# Fitting a minibinder to a HIRAN protein

The starting design is a 66-residue minibinder that lays two helices against a largely hydrophobic surface of the HIRAN protein from *Rhodothermus marinus*.

Target sequence: MFTRRAFLKTLVALGLWPGVTDSGRRARSVVLLETWVAGFRYHQGPRVQHRLRVGQPLVLRREPANPYDDRAIALYTGDGVKLGYVPRVDNSVLATMLDQGVPLKAVITDVACEAPPWERVRFRIKMAWGG

Starting binder sequence: QPPPRPLSPEERAAALREAVADARAALALLGDDPDLRRLVARRVFDNYDYRINMPFSEFLELVREQ

In silico complex, binder last:
Amino acid sequence: MFTRRAFLKTLVALGLWPGVTDSGRRARSVVLLETWVAGFRYHQGPRVQHRLRVGQPLVLRREPANPYDDRAIALYTGDGVKLGYVPRVDNSVLATMLDQGVPLKAVITDVACEAPPWERVRFRIKMAWGG
Amino acid sequence: QPPPRPLSPEERAAALREAVADARAALALLGDDPDLRRLVARRVFDNYDYRINMPFSEFLELVREQ
């Protein structure tokens, strides 16, 4: 099954389209994943969804002791509200990167409060370097 | 939206040098996992898309050269 490779290739195209307002800045980051929060309905997100904003940073927290998935990566707001997880089908490379100490940044890219829970909060994870 | 206008040879050479430097800087943050390294190098390459006119395999060889 090669679904993961096709998915990863698609993410690059979506995250790197230059807008006309890009003032020629060289990109110092790459998008690794853009998808929806998994399990959103089963955590604290619905109680706070009205305050979630596009561009809001998320905290990635590894859960290596998770009994259902030792590659689990939980998603939290900066003030500690658990929103859910990186989808299991997408998490293995990212879990490896986090375990190696690679600095990853996550942000909300869409909030659709009227959408089904599996399509309510979209996020993007990128790797940044230099400075 | 029209495509960006063609780069001069000098601009293309500068973009390639920048892309190779960016890839090397990003890879310096990674361990030895070859699949992870290839993925990240690919992402950097794709940031430069139309500005460097070469196959990814050739780009990757340039990144590996010292």

On binder helix 1, D22 rests against target W129, while A26 and L29 each meet target M127 and W129. In the following loop, binder L30 touches target V102. Helix 2 sets L36 and V40 against target M97, L39 against target V93, and R43 against target L32.

All structures and outcomes here are computed predictions, untested by experiment. Each step modifies the current lead, the best design so far, and is judged against it.

## Helix 1 and the adjoining loop

The first step is L30Y+G31Y, in the loop where binder L30 touches target V102 and binder G31 has no steady partner. The pair is predicted to be harmful. The variant cannot be placed reliably on the target, perhaps because two aromatic rings crowd the loop or because the turn needs glycine's flexibility.

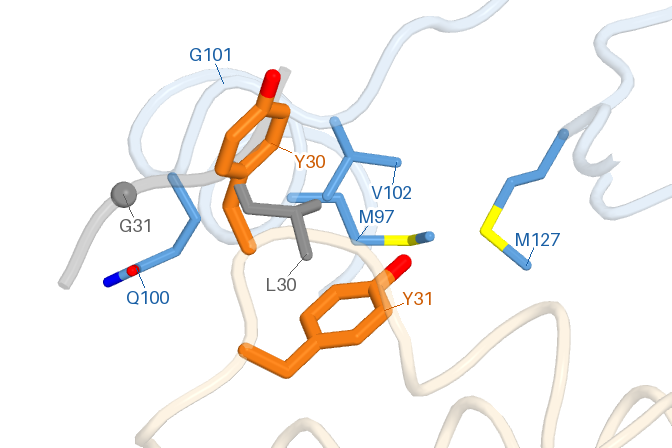
L30Y+G31Y near target M97, V102 and M127, with old side chains in gray, new ones in orange and target residues in blue. Dashes in these pictures mark polar contacts in a single prediction; the text follows the consensus of the predictions, so the two can differ.

A26T enlarges the binder alanine that lies against target M127 and W129. This is predicted to be very harmful, and no dependable binding arrangement emerges. Threonine adds a branch and a hydroxyl close to the backbone, probably a poor match for a tight, nonpolar spot.

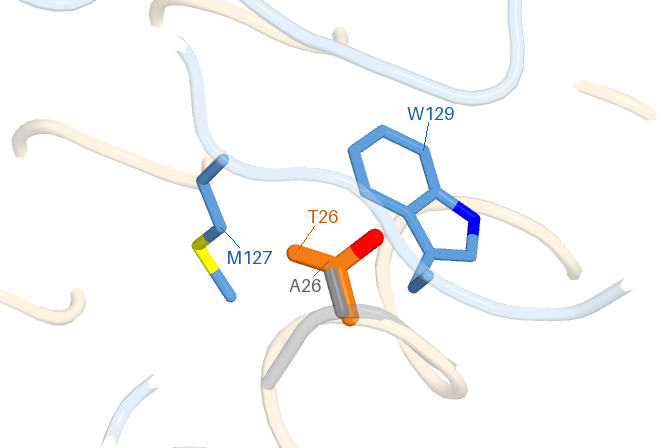
A26T laid onto the earlier pose, beside target M127 and W129.

D22E+L39R lengthens the aspartate beside target W129 and replaces the leucine on target V93. The predicted effect is harmful, with the binder's position left uncertain. A charge may be unwelcome against valine, but either substitution could be responsible.

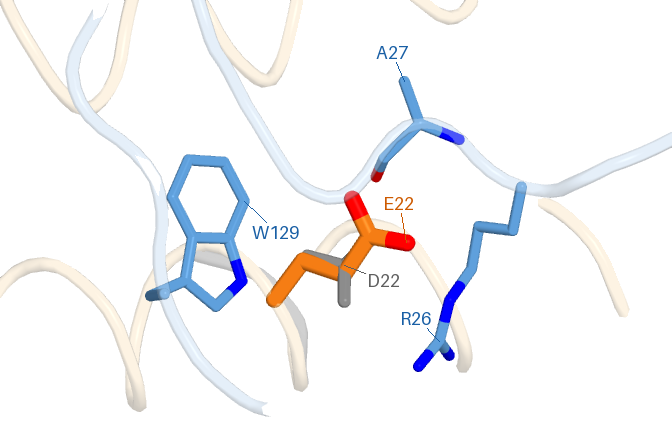
D22E laid onto the earlier pose, near target R26, A27 and W129.

## The face of helix 2

Binder V44 only grazes target V30, and V44Y puts a large ring in its place. The substitution is predicted to be strongly harmful. No trustworthy pose results, which suggests that there is too little room here for tyrosine.

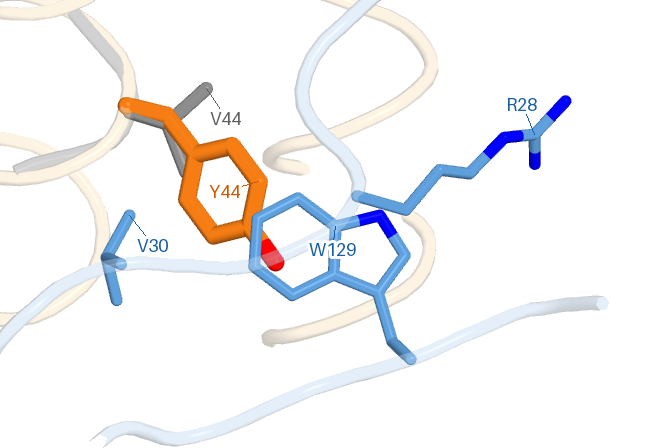
V44Y laid onto the earlier pose, with target R28, V30 and W129.

E18R+L36F reverses a helix 1 charge that has no steady target contact and enlarges the leucine on target M97. Together they are predicted to be harmful. The complex is too uncertain to show why, though a rigid ring may fit the methionine less well than leucine does.

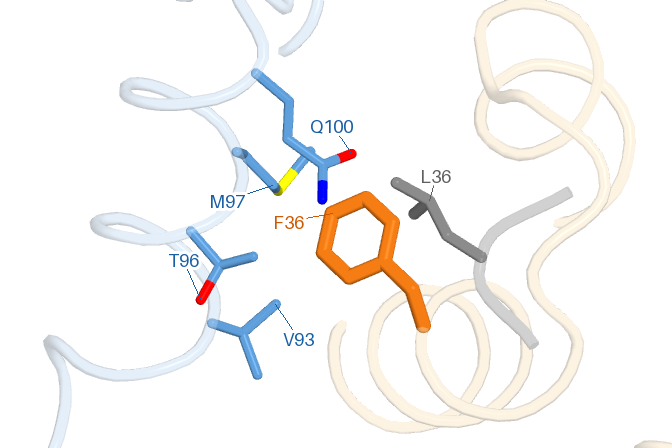
L36F among target V93, T96, M97 and Q100.

L39Y+V44A exchanges the leucine on target V93 for tyrosine and trims the valine that brushes target V30. This step is predicted to be very helpful, and both substitutions enter the current lead. The binder shifts, with A44 settling against target V30. Binder Y39 lies against target L32 and V93 and hydrogen-bonds to the backbone of that leucine. Tyrosine plausibly suits the site because it covers nonpolar side chains while offering a hydroxyl to the strand backbone, although its effect cannot be separated from the alanine's.

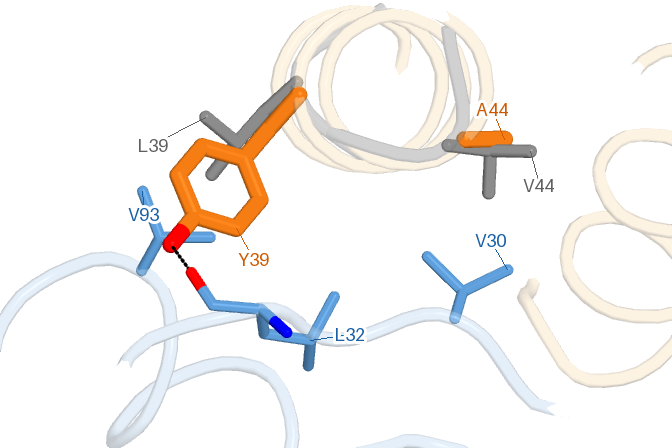
L39Y+V44A with target V30, L32 and V93, the old binder laid onto the new pose.

## The rim and centre of the interface

In the current lead, binder L16 has no steady contact, E18 skims target G24 and R26, and binder L30 touches target V102 and M127. Changing all three with L16V+E18R+L30E is predicted to be severely harmful. The variant finds no clear seat on the target. Glutamate against a hydrophobic patch is one likely cost, and arginine near target R26 may be another.

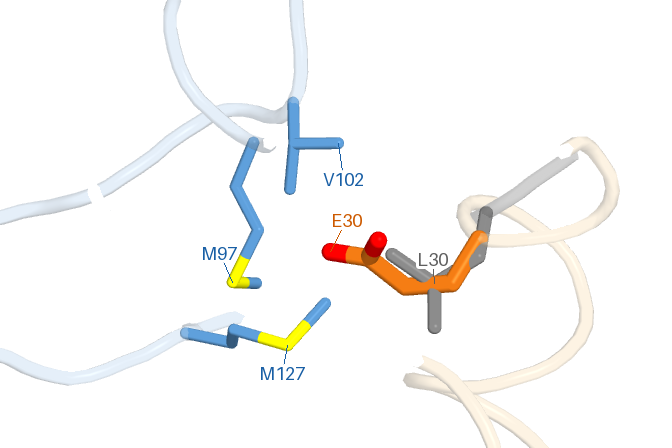
L30E laid onto the earlier pose, facing target M97, V102 and M127.

E18D+E58Q shortens the glutamate near target G24 and R26 and neutralizes a helix 3 residue outside the interface. The pair is predicted to be harmless, scarcely changing the outcome, and is not carried forward. Binder D18 packs against target R26, forming a salt bridge and a hydrogen bond involving the backbone. Such pairings may gain little where they compete with water.

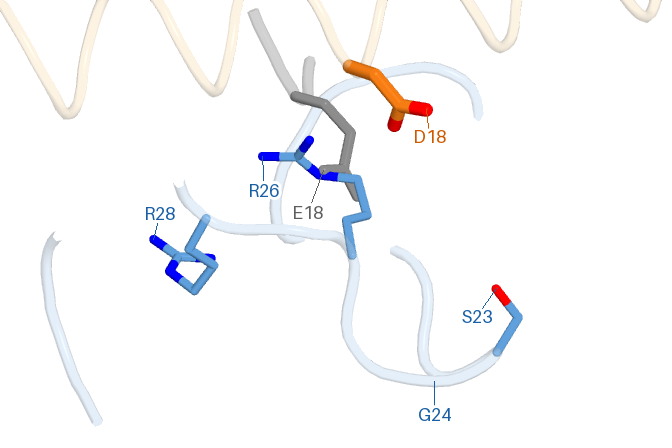
E18D near target S23, G24, R26 and R28.

A26L+E58F+E61M replaces the alanine on target M127 and W129, along with two helix 3 glutamates that lack steady partners. The combination is predicted to be very harmful, and its placement is unreliable. Crowding at binder position 26 would agree with the threonine result, though the new hydrophobic groups on helix 3 may contribute.

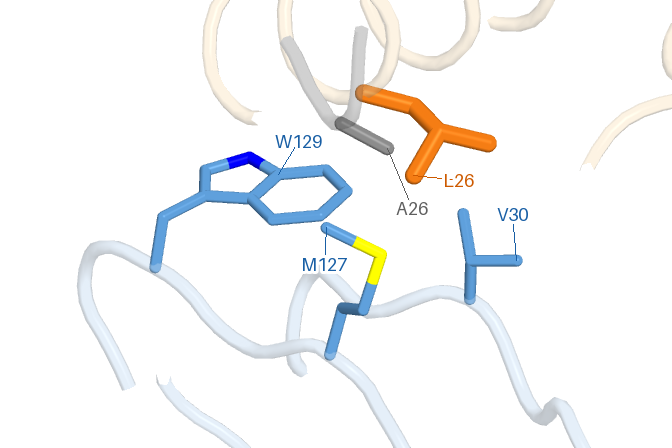
A26L laid onto the earlier pose, against target V30, M127 and W129.

A44G+L62T removes the methyl group resting on target V30 and alters a noncontacting leucine in helix 3. Here the prediction is harmful. The binder moves, and its G44 hardly reaches target V30. Lost packing or less stable helices could account for the decline.

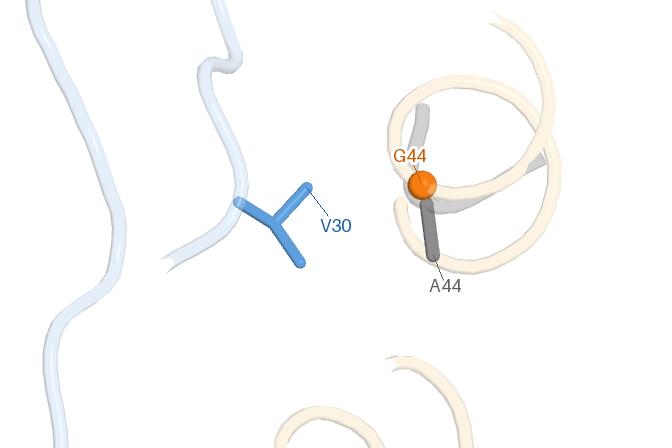
A44G beside target V30.

Next, A26P+L30V changes the alanine against target M127 and W129 and the leucine against target V102 and M127. It is predicted to be highly harmful. Both positions keep their partners, but the pose changes: binder A44 leaves target V30, and binder N47 loses a hydrogen bond to the backbone of target V31. Proline lacks the amide hydrogen that a helix uses, so it may distort helix 1 and unseat helix 2 in turn.

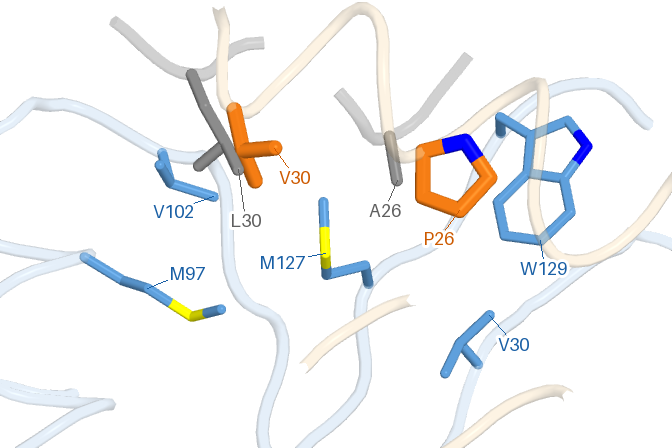
A26P+L30V with target V30, V102, M127 and W129.

R17A+D22E+L30I alters an arginine with no steady contact, the aspartate on target W129, and the leucine on target V102 and M127. The set is predicted to be harmful. In a shifted pose, binder A17 meets target V12 and W17, binder A13 meets target L8 and W17, and binder E10 forms a salt bridge with target R4. However, binder E22 trades target W129 for A27 and V30, and binder I30 retains only target V102. Binder L36 and N47 also part from target T96 and V31, respectively. The peripheral gains apparently fail to repay the losses at the centre.

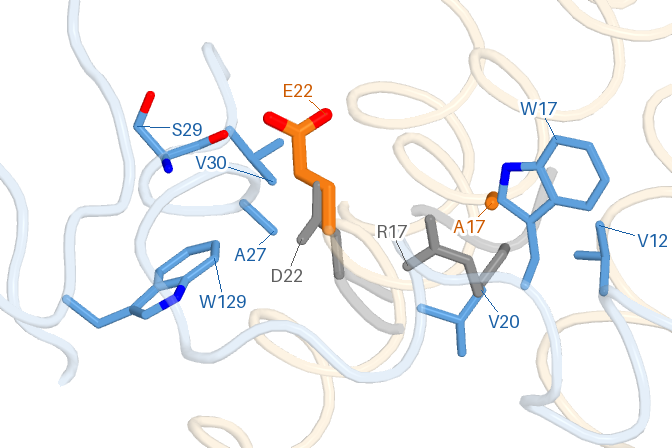
R17A+D22E with target V12, W17, A27, V30 and W129.

## Along helix 1 and beyond the contact surface

L16E puts a charge on helix 1 in place of a leucine with no steady target contact. The substitution is predicted to be helpful and joins the current lead. The pose shifts, yet binder E16 has no steady partner either, so direct contacts do not explain the gain. Glutamate may simply be better suited to facing water.

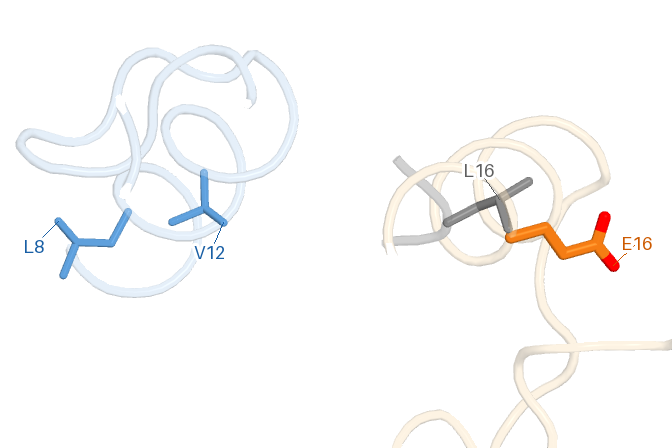
L16E with target L8 and V12.

A26I places isoleucine where binder alanine meets target M127 and W129. Its predicted effect is strongly harmful, leaving no well-defined complex. Since isoleucine is nonpolar, size or shape now seems a better explanation than polarity for the sensitivity of this position.

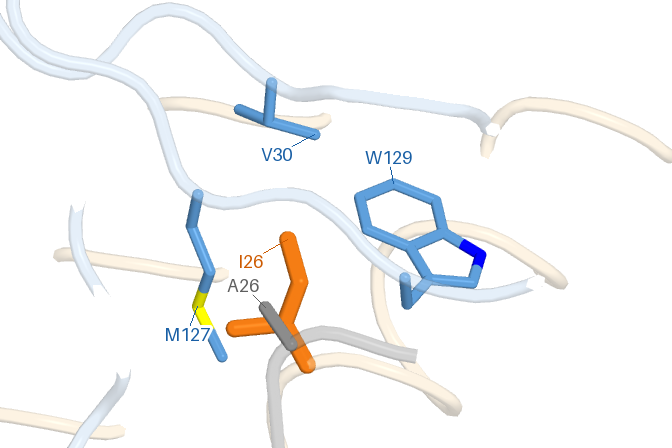
A26I beside target V30, M127 and W129.

Binder A25 lies on target W129, and binder D33 lightly touches target T96 and Q100. Enlarging both through A25L+D33Y is predicted to be very harmful. Binder L25 reaches target W17 as well as W129, and binder Y33 rests on target Q100, but the pose moves and binder D22 loses target W129. The added bulk may lever helix 1 out of position.

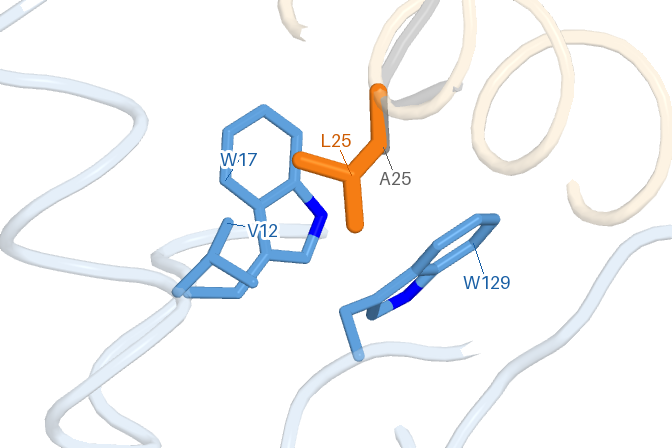
A25L with target V12, W17 and W129, the old binder laid onto the new pose.

E65A removes a charge from the binder's tail, where there is no steady target contact. It is predicted to be harmless but brings no clear benefit, so the current lead keeps E65. The pose adjusts and binder N47 packs against target V31, while the alanine stays clear of the interface, probably explaining the indifference.

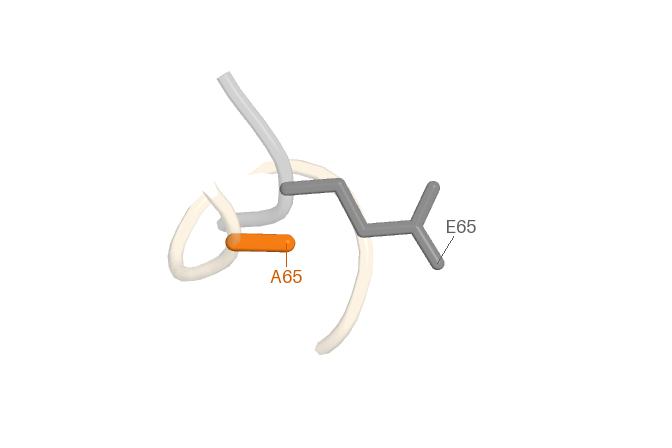
E65A, with no target residue close enough to be drawn.

E18A+L29M+A44V replaces a glutamate now without a steady partner, the leucine on target M127 and W129, and the alanine on target V30. The trio is predicted to be helpful and is carried forward. Binder M29 keeps the leucine's partners and adds target P103 and A128, binder A18 meets target G24, and the restored V44 packs against target V30.

As the binder resettles, its E11 touches target S23, its A15 forms a backbone-to-backbone hydrogen bond with that serine, and its A21 gains a backbone hydrogen bond to target R26. In exchange, binder D22 loses a salt bridge to target R28, binder A26 leaves target M127, and binder L36 leaves target T96. Methionine's flexible reach and alanine's close approach to the target backbone could both contribute, but no substitution is isolated.

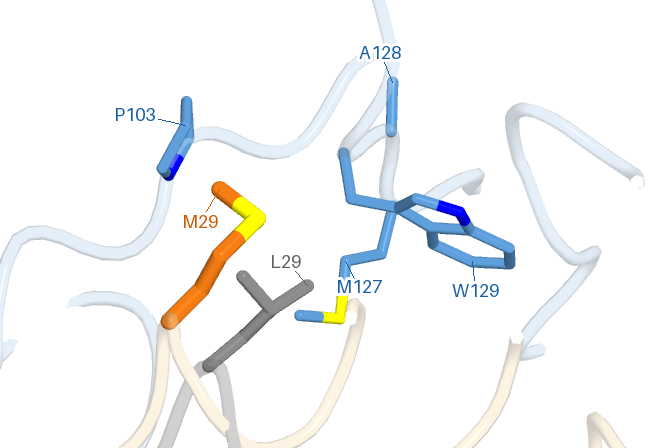
L29M with target P103, M127, A128 and W129.

A14L+A21S+D22W changes the same face of helix 1. Binder A14 brushes target S23 and G24, and binder A21 bonds to target R26. Binder D22 touches target R26, A27 and W129, with a salt bridge to the arginine and a hydrogen bond to the alanine's backbone. The step is predicted to be severely harmful.

In the altered pose, binder L14 meets target F7 and L11, binder W22 meets target P18, R28 and W129, and binder Y48 bonds to the backbone of target L16. Binder S21 has no steady partner, and binder E11, A15 and A18 lose their links to target S23 and G24. The larger residues seem to pull helix 1 away from a closely fitted polar network.

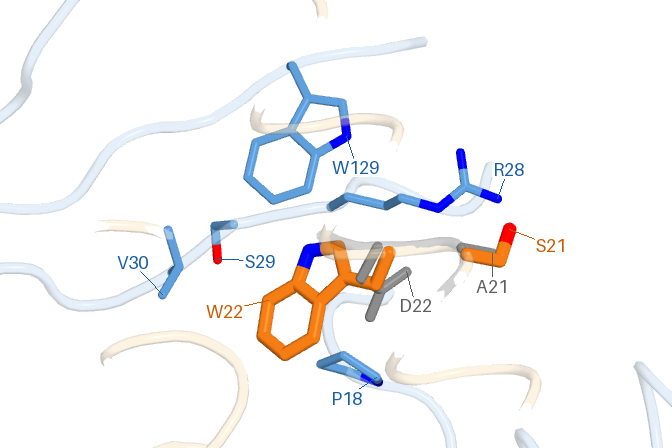
A21S+D22W with target P18, R28 and W129, the old binder laid onto the new pose.

## The interface as a whole

The best design carries L16E+E18A+L29M+L39Y, with position 44 back at its original valine. Its interface is modelled with confidence and is predicted to be far better than the starting one.

Final binder sequence: QPPPRPLSPEERAAAERAAVADARAALAMLGDDPDLRRYVARRVFDNYDYRINMPFSEFLELVREQ

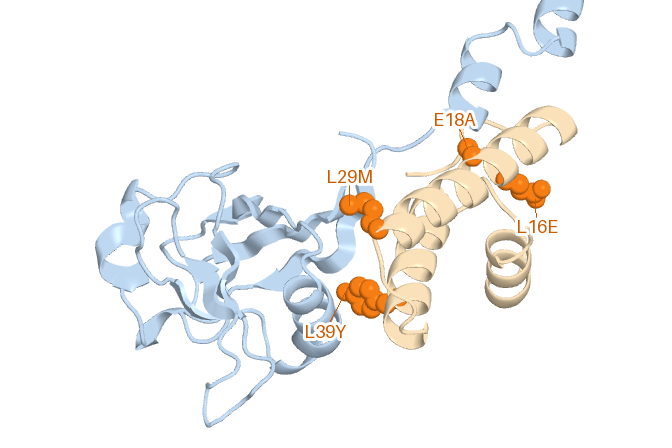
The final complex, with the target in pale blue, the binder in pale orange and the side chains that differ from the start as orange spheres.

The predictions favor a hydrophobic centre, with binder M29, L30, L36 and V40 covering target M97, V102, P103, M127 and W129. Small side chains suit the approach to target W129, most clearly alanine at binder position 26 and more tentatively at 25. On helix 2, the favored design has Y39 and R43 hydrogen-bonding to the backbone of target L32, with a modest nonpolar residue, alanine or valine, at position 44.

Along target S23 to A27, the predictions favor close contact through binder alanines 15, 18 and 21, with the short acidic D22 paired to target R26. Glutamate is preferred to leucine at the noncontacting binder position 16.

The clearest things to avoid are larger residues at binder position 26 and tyrosine at 44. Replacing binder D22 or L30 also fares poorly, though always alongside other substitutions. Added contacts appear to be worthwhile only when both helices stay well seated.